# Fitting a minibinder to a DUF3000 domain

A leucine in one of the target's loops sits at the heart of this site, with binder side chains gathered around it and a strand surface alongside. The target is a DUF3000 domain-containing protein from Actinomycetota, possibly one domain of it, and the binder is a helical chain of 64 residues.

Target sequence: MESFEFDKLIDHLRSFTPRSEIILEEVPAPQKLAAYSFAFSADVSNGLLGDAEDEIASGRFVLLHEPGGQDTWEGEFRCVTFVRADVDLVMQEDPLLPEVGWSWFLESISNAGCEFNAPSGTVTRVSSASFGKLSPRHDESEMEIRASWSPIVTDPCELIKHIEGWCNLIAEVSGLPPIPEGVSAITSAKRK

Starting binder: MNFEEIKNMGEAALKFTAIIQLPFMSEEEYEEFVELQDDIESEEFKEFLRRLVEKVKKELEAQQ

Predicted structure:
């Protein structure tokens, strides 16, 4: 893909609007790892104002494009992500948590209508305990999903579906309820 | 991979190695990577990459 074609693709990707619980921001992308690149950061928090202490999930998405492809990608595009989410006690104790996390990744991308090659990655359970008078009084647990995959696209504009699928993963790990088909923004009745 | 191996790597090998590490970067590591990426053959970038490769290696070994 030529430089001007990649710029058009990027403008299309910038038009993506996720569900309102997800704060999506473009971030600096790797400039020297492939011919072209693009990156998003995502955050889901408990509060309306967003706060690092209230964060329940976050992620980073990197798109790499190498014209002519790269052998290990089995394609010309590579998506790379790191996703982190708080897990509840039930999930923390589930011996299948890694398999569940990986299934969520694959299903979230596939259910957005994406086809892809060479998915690879890890799902990691992270636990921490806090001690001392200035520390939080309870343990914290997280799941980390580190993945990469190669989109199969006929038209590069279809890559927006991979961002949608990635945002669906963010929603899934955050415990957000599914959005029913046909639901629009609901204006509550005014109390006047 | 040790410091001398990374120190002597060419541009293509450095790019390939860094791509593999991308999903393992914390937010702070990603920010540092973005700051250093202007010259991926610099000693500063190579040292960053060496630290990252070692961290990831330890993390993957701990999962087995």

The binder's helix 2 lies against that leucine, L33, and reaches target strand residues V80 and R146, while helix 3 follows the target loop from P28 to K32. Every structure and outcome here comes from computation, with no laboratory measurement behind it. Each trial alters the best design so far, called the template.

## Trial 1: I40->V

Binder I40, in a loop after helix 3, rests against target K32. With valine, the design ranks worse. V40 keeps no steady hold on the target, although binder Q37 picks up K32. Valine is one carbon smaller and probably falls short of the lysine.

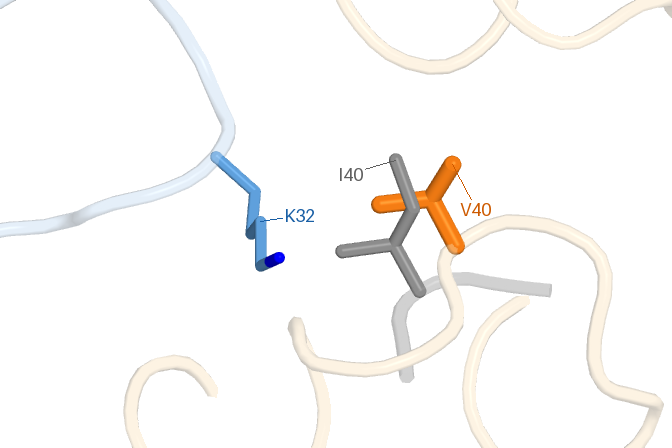
I40->V beside target K32, with the old side chain gray, the new one orange and target residues blue. These views use one predicted model apiece and draw its polar contacts as dashes; the text follows the consensus of the predictions, so the two can differ.

## Trial 2: I40->L

The same isoleucine next to target K32 becomes leucine. The modelled interface improves, and this design becomes the template. L40 retains the K32 contact. Leucine branches farther from the backbone, which may suit the hydrocarbon stretch of the lysine better.

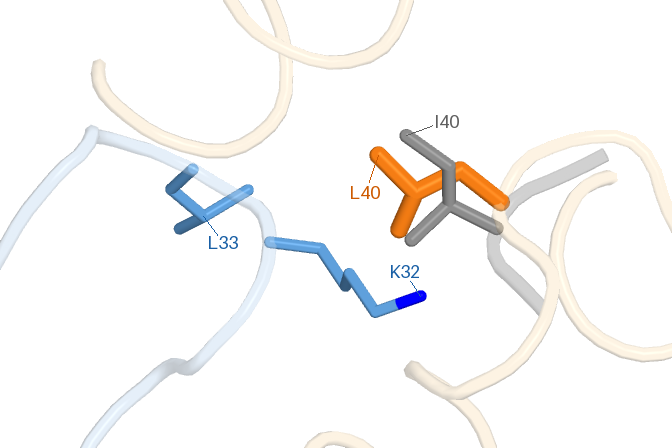
I40->L with target K32 and L33.

## Trial 3: Y30->D

Binder Y30, on helix 3, hydrogen-bonds to the backbone of target P28 and lies against P30, R60 and V62. Aspartate is predicted to be severely damaging. The binder no longer has a reliable placement. A negative charge might seem a good match for R60, but aspartate likely cannot replace the ring's reach and surface.

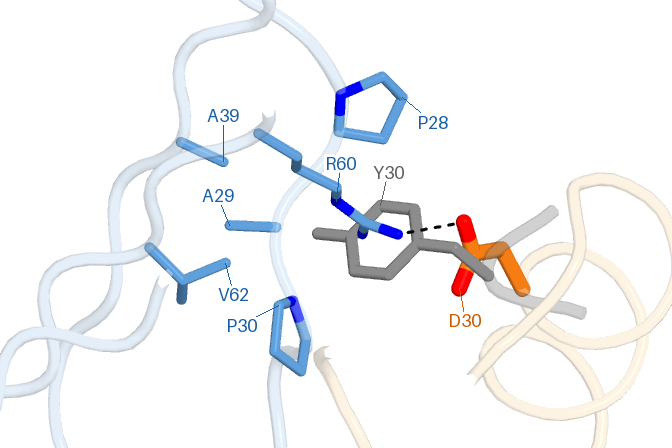
Y30->D among target P28, P30, R60 and V62.

## Trial 4: Y30->S

Serine keeps a hydroxyl, the group tyrosine can offer to target P28, but drops the ring. The design ranks far lower, and its position on the target is again uncertain. A hydroxyl so close to the helix presumably cannot span the gap.

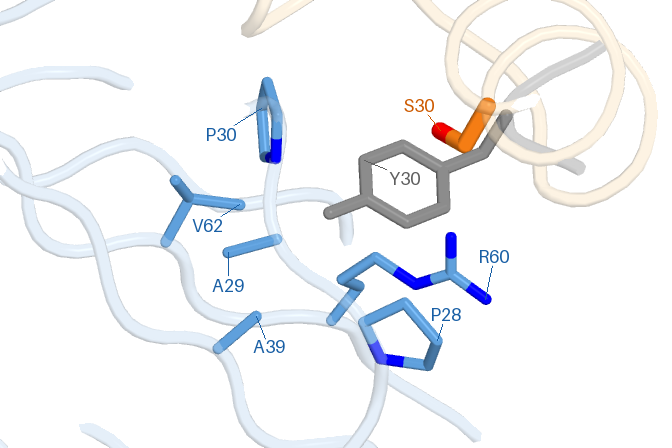
Y30->S near target P28, P30, R60 and V62.

## Trial 5: P23->Q + F24->Q

At the end of helix 2, binder P23 touches target V80 and R146 and makes a backbone hydrogen bond to R146. Its neighbor F24 covers T122 and R146. The double glutamine variant is far inferior by the score.

Q23 keeps V80 and the backbone bond, adding contact with target A147 and a hydrogen bond to S148. Q24 only grazes R146, and binder Q63 loses its bond to target T124. Losing the aromatic ring may outweigh the new bond, though either substitution could be responsible.

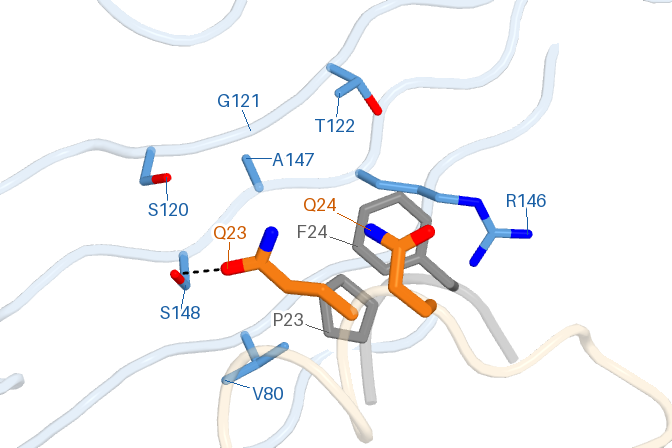
P23->Q + F24->Q with target V80, T122, R146, A147 and S148.

## Trial 6: K15->L

Binder K15, on helix 2, just brushes target K32 and L33. With leucine, the modelled interface deteriorates sharply. L15 settles against L33, and binder I19, L22 and Q37 gain contacts. However, binder A18 loses L33, L22 loses P30, and D38 loses a backbone bond to K32. The new hydrophobic contact may shift the helix at its neighbors' expense.

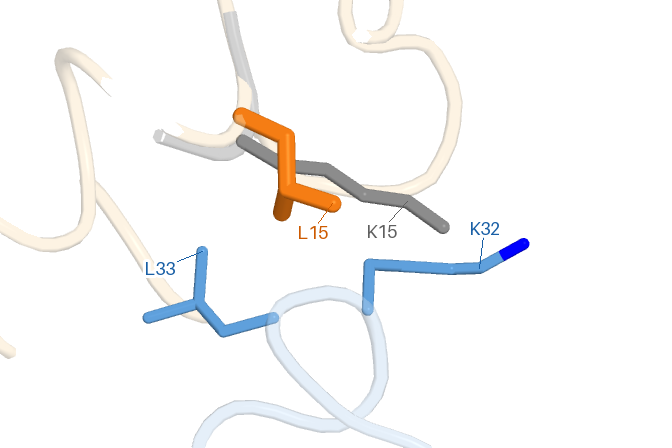
K15->L beside target K32 and L33.

## Trial 7: K15->F + F24->W

Large aromatics replace binder K15, at the edge of target L33, and F24, over T122 and R146. Together they rank much worse, and the prediction cannot place the binder with confidence. Crowding is plausible, but the two effects cannot be separated.

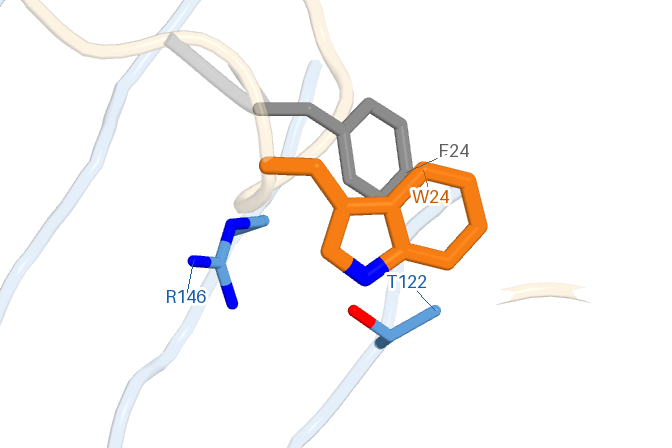
F24->W near target T122 and R146, with the variant laid onto the earlier design's pose.

## Trial 8: L22->M

Binder L22, on helix 2, nestles among target P30, L33 and V80, with its backbone bonded to R60. Methionine ranks lower. M22 keeps L33 and V80 and reaches V62, but gives up P30 and the R60 bond. Binder K15 gains L33, while F24 loses T122 and D38 its bond to K32. Leucine's compact branch probably seats the helix better than a flexible chain does.

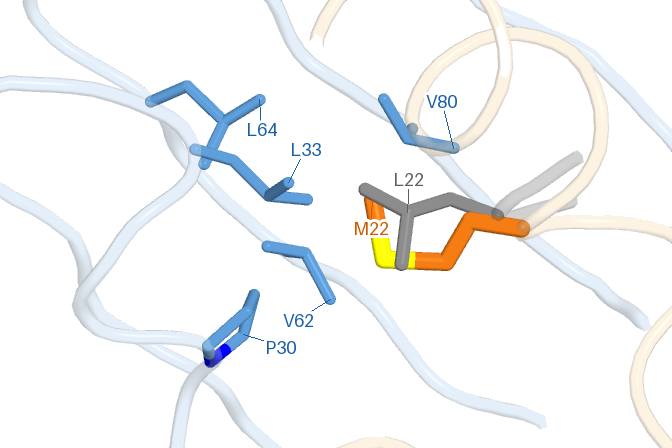
L22->M among target P30, L33, V62, L64 and V80.

## Trial 9: F33->I

Binder F33, on helix 3, leans on target P30 and L33. Isoleucine is predicted to be highly damaging, leaving no dependable model of the complex. In this template, the shorter side chain may give the target loop too little support.

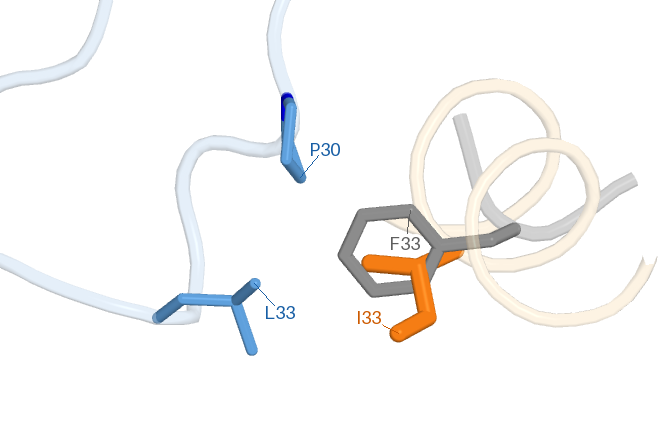
F33->I facing target P30 and L33.

## Trial 10: P23->A + Q37->A

Binder P23 contacts target V80 and R146, while Q37 on helix 3 touches P30 and Q31 and bonds to the Q31 backbone. The alanine pair is superior by the score and joins L40 in the template.

A23 keeps both its contact and its backbone bond with R146, whereas A37 merely skims K32. Binder K15 gains target L33, L22 trades P30 for V62, and V34 gains A29. The F24 contact with T122 and the D38 bond to K32 disappear. Smaller side chains may let the helices settle differently, but neither alanine can be credited alone.

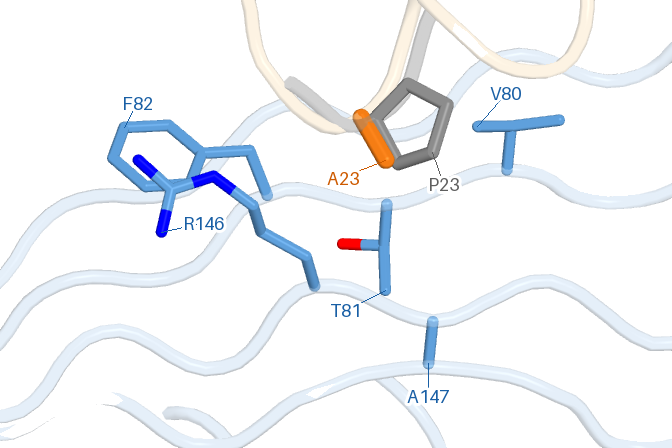
P23->A with target V80, F82, R146 and A147.

## Trial 11: A18->V + F24->M

Binder A18, on helix 2, touches target L33, and F24 now rests on R146 alone. This pair ranks far worse. Both new side chains keep those partners, but binder V34 loses target P30 and Q63 loses its T124 bond. Valine may crowd L33, or methionine may be a poor substitute for a flat ring against arginine.

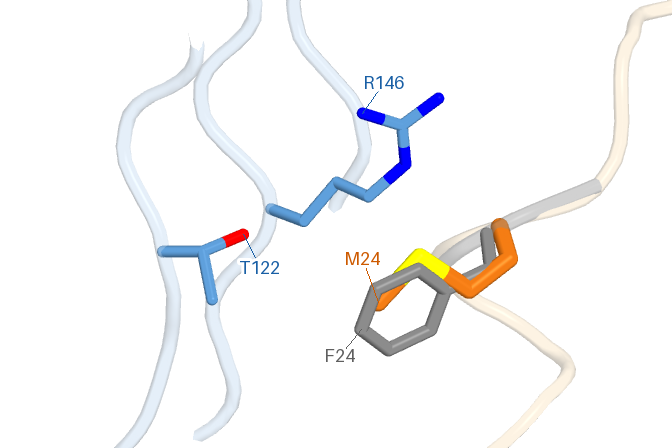
F24->M beside target T122 and R146.

## Trial 12: E27->D

Binder E27, on helix 3, makes only glancing contact with target R60. Aspartate is predicted to be tolerated, ranking about level, so the template stays. D27 forms a salt bridge with R60 and binder S26 adds a backbone bond to it, while Q63 loses its bond to T124. These gains and losses may simply cancel.

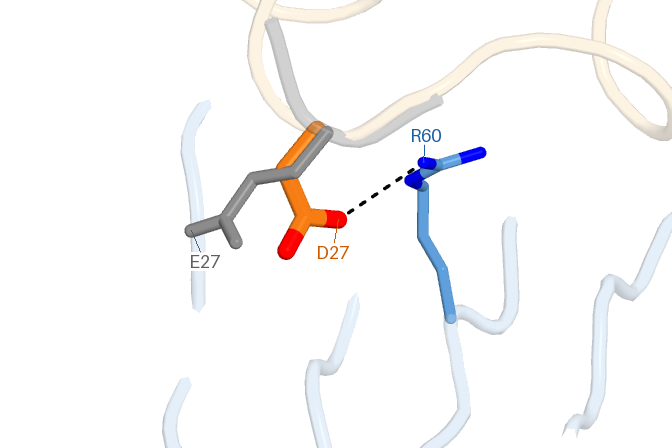
E27->D next to target R60.

## Trial 13: L22->N + Y30->H

Binder L22 sits against target L33, V62 and V80, and Y30 spans P28, P30, R60 and V62. With both replaced, the design ranks far lower and finds no trustworthy orientation. Asparagine brings a polar amide into a hydrophobic patch, and histidine is shorter than tyrosine. Either could be the cause.

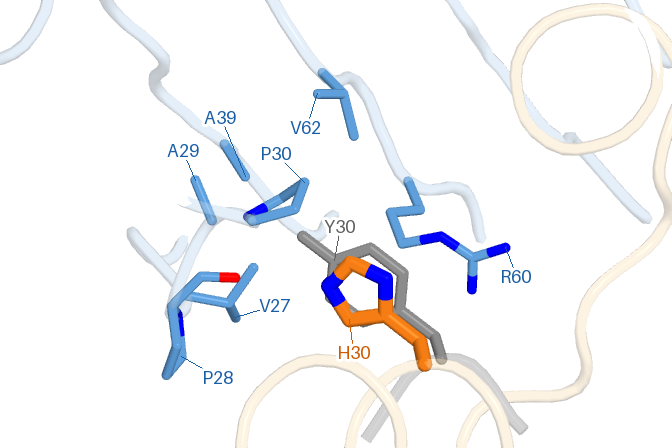
Y30->H near target P28, P30, R60 and V62, with the variant laid onto the earlier design's pose.

## Trial 14: A18->L

Binder A18, against target L33, now changes on its own. The modelled interface deteriorates markedly. L18 still touches L33, binder K15 gains a bond to the K32 backbone, and L22 regains P30, so the contacts do not explain the drop. As with valine, there may be too little room for a larger side chain.

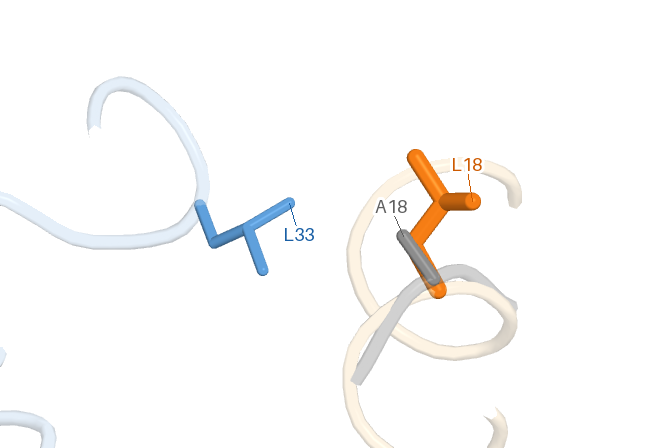
A18->L against target L33.

## Trial 15: F33->I

Binder F33 still leans on target P30 and L33, but this time the template carries A23 and A37. The ranking is essentially unchanged, and F33 is retained. I33 only brushes its partners, while binder A37 gains P30 and D38 recovers its backbone bond to K32. Those contacts may compensate, suggesting that the need for the ring depends on its surroundings.

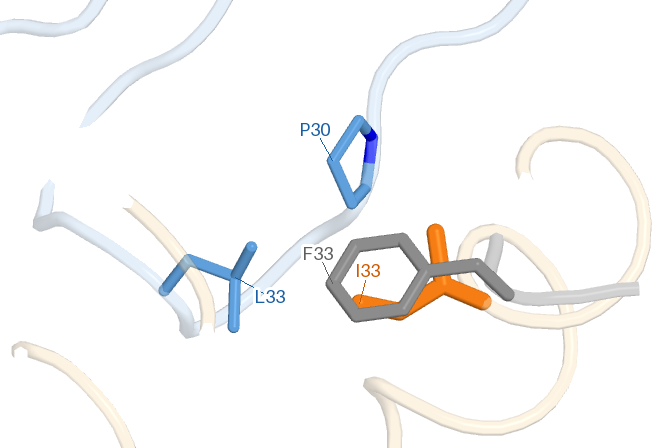
F33->I with target P30 and L33.

## What this target wants

The best design comes from trial 10 and carries P23->A + Q37->A + I40->L. It ranks far better than the start, and its interface is predicted with confidence.

Final binder: MNFEEIKNMGEAALKFTAIIQLAFMSEEEYEEFVELADDLESEEFKEFLRRLVEKVKKELEAQQ

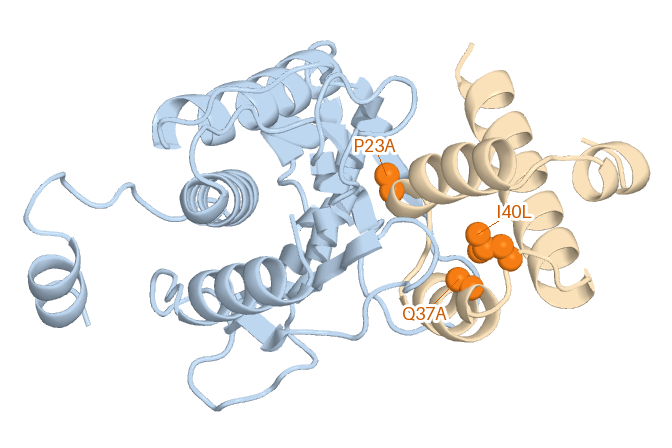
The final complex, with the target pale blue, the binder pale orange and side chains that differ from the start as orange spheres.

The predictions favor a closely fitted hydrophobic core over target P30, L33, V62 and V80. On the binder, that means leucine at 22 and tyrosine at 30, whose ring and hydrogen bond reach across to the P28 loop. Backbone bonds from binder 22, 23 and 25 hold target R60 and R146. F16 and I19 also contribute contacts but were never varied.

Around this core, the predictions prefer leucine at binder position 40 and alanines together at 23 and 37. Phenylalanine is the safer choice at 24, although its replacements were only tried in pairs, and at 33, where isoleucine is tolerated in just one of two templates.

They argue against short polar residues at 30, valine at 40, extra bulk at 18 and hydrophobic replacements for K15. A new salt bridge or hydrogen bond does not by itself raise the ranking on this target.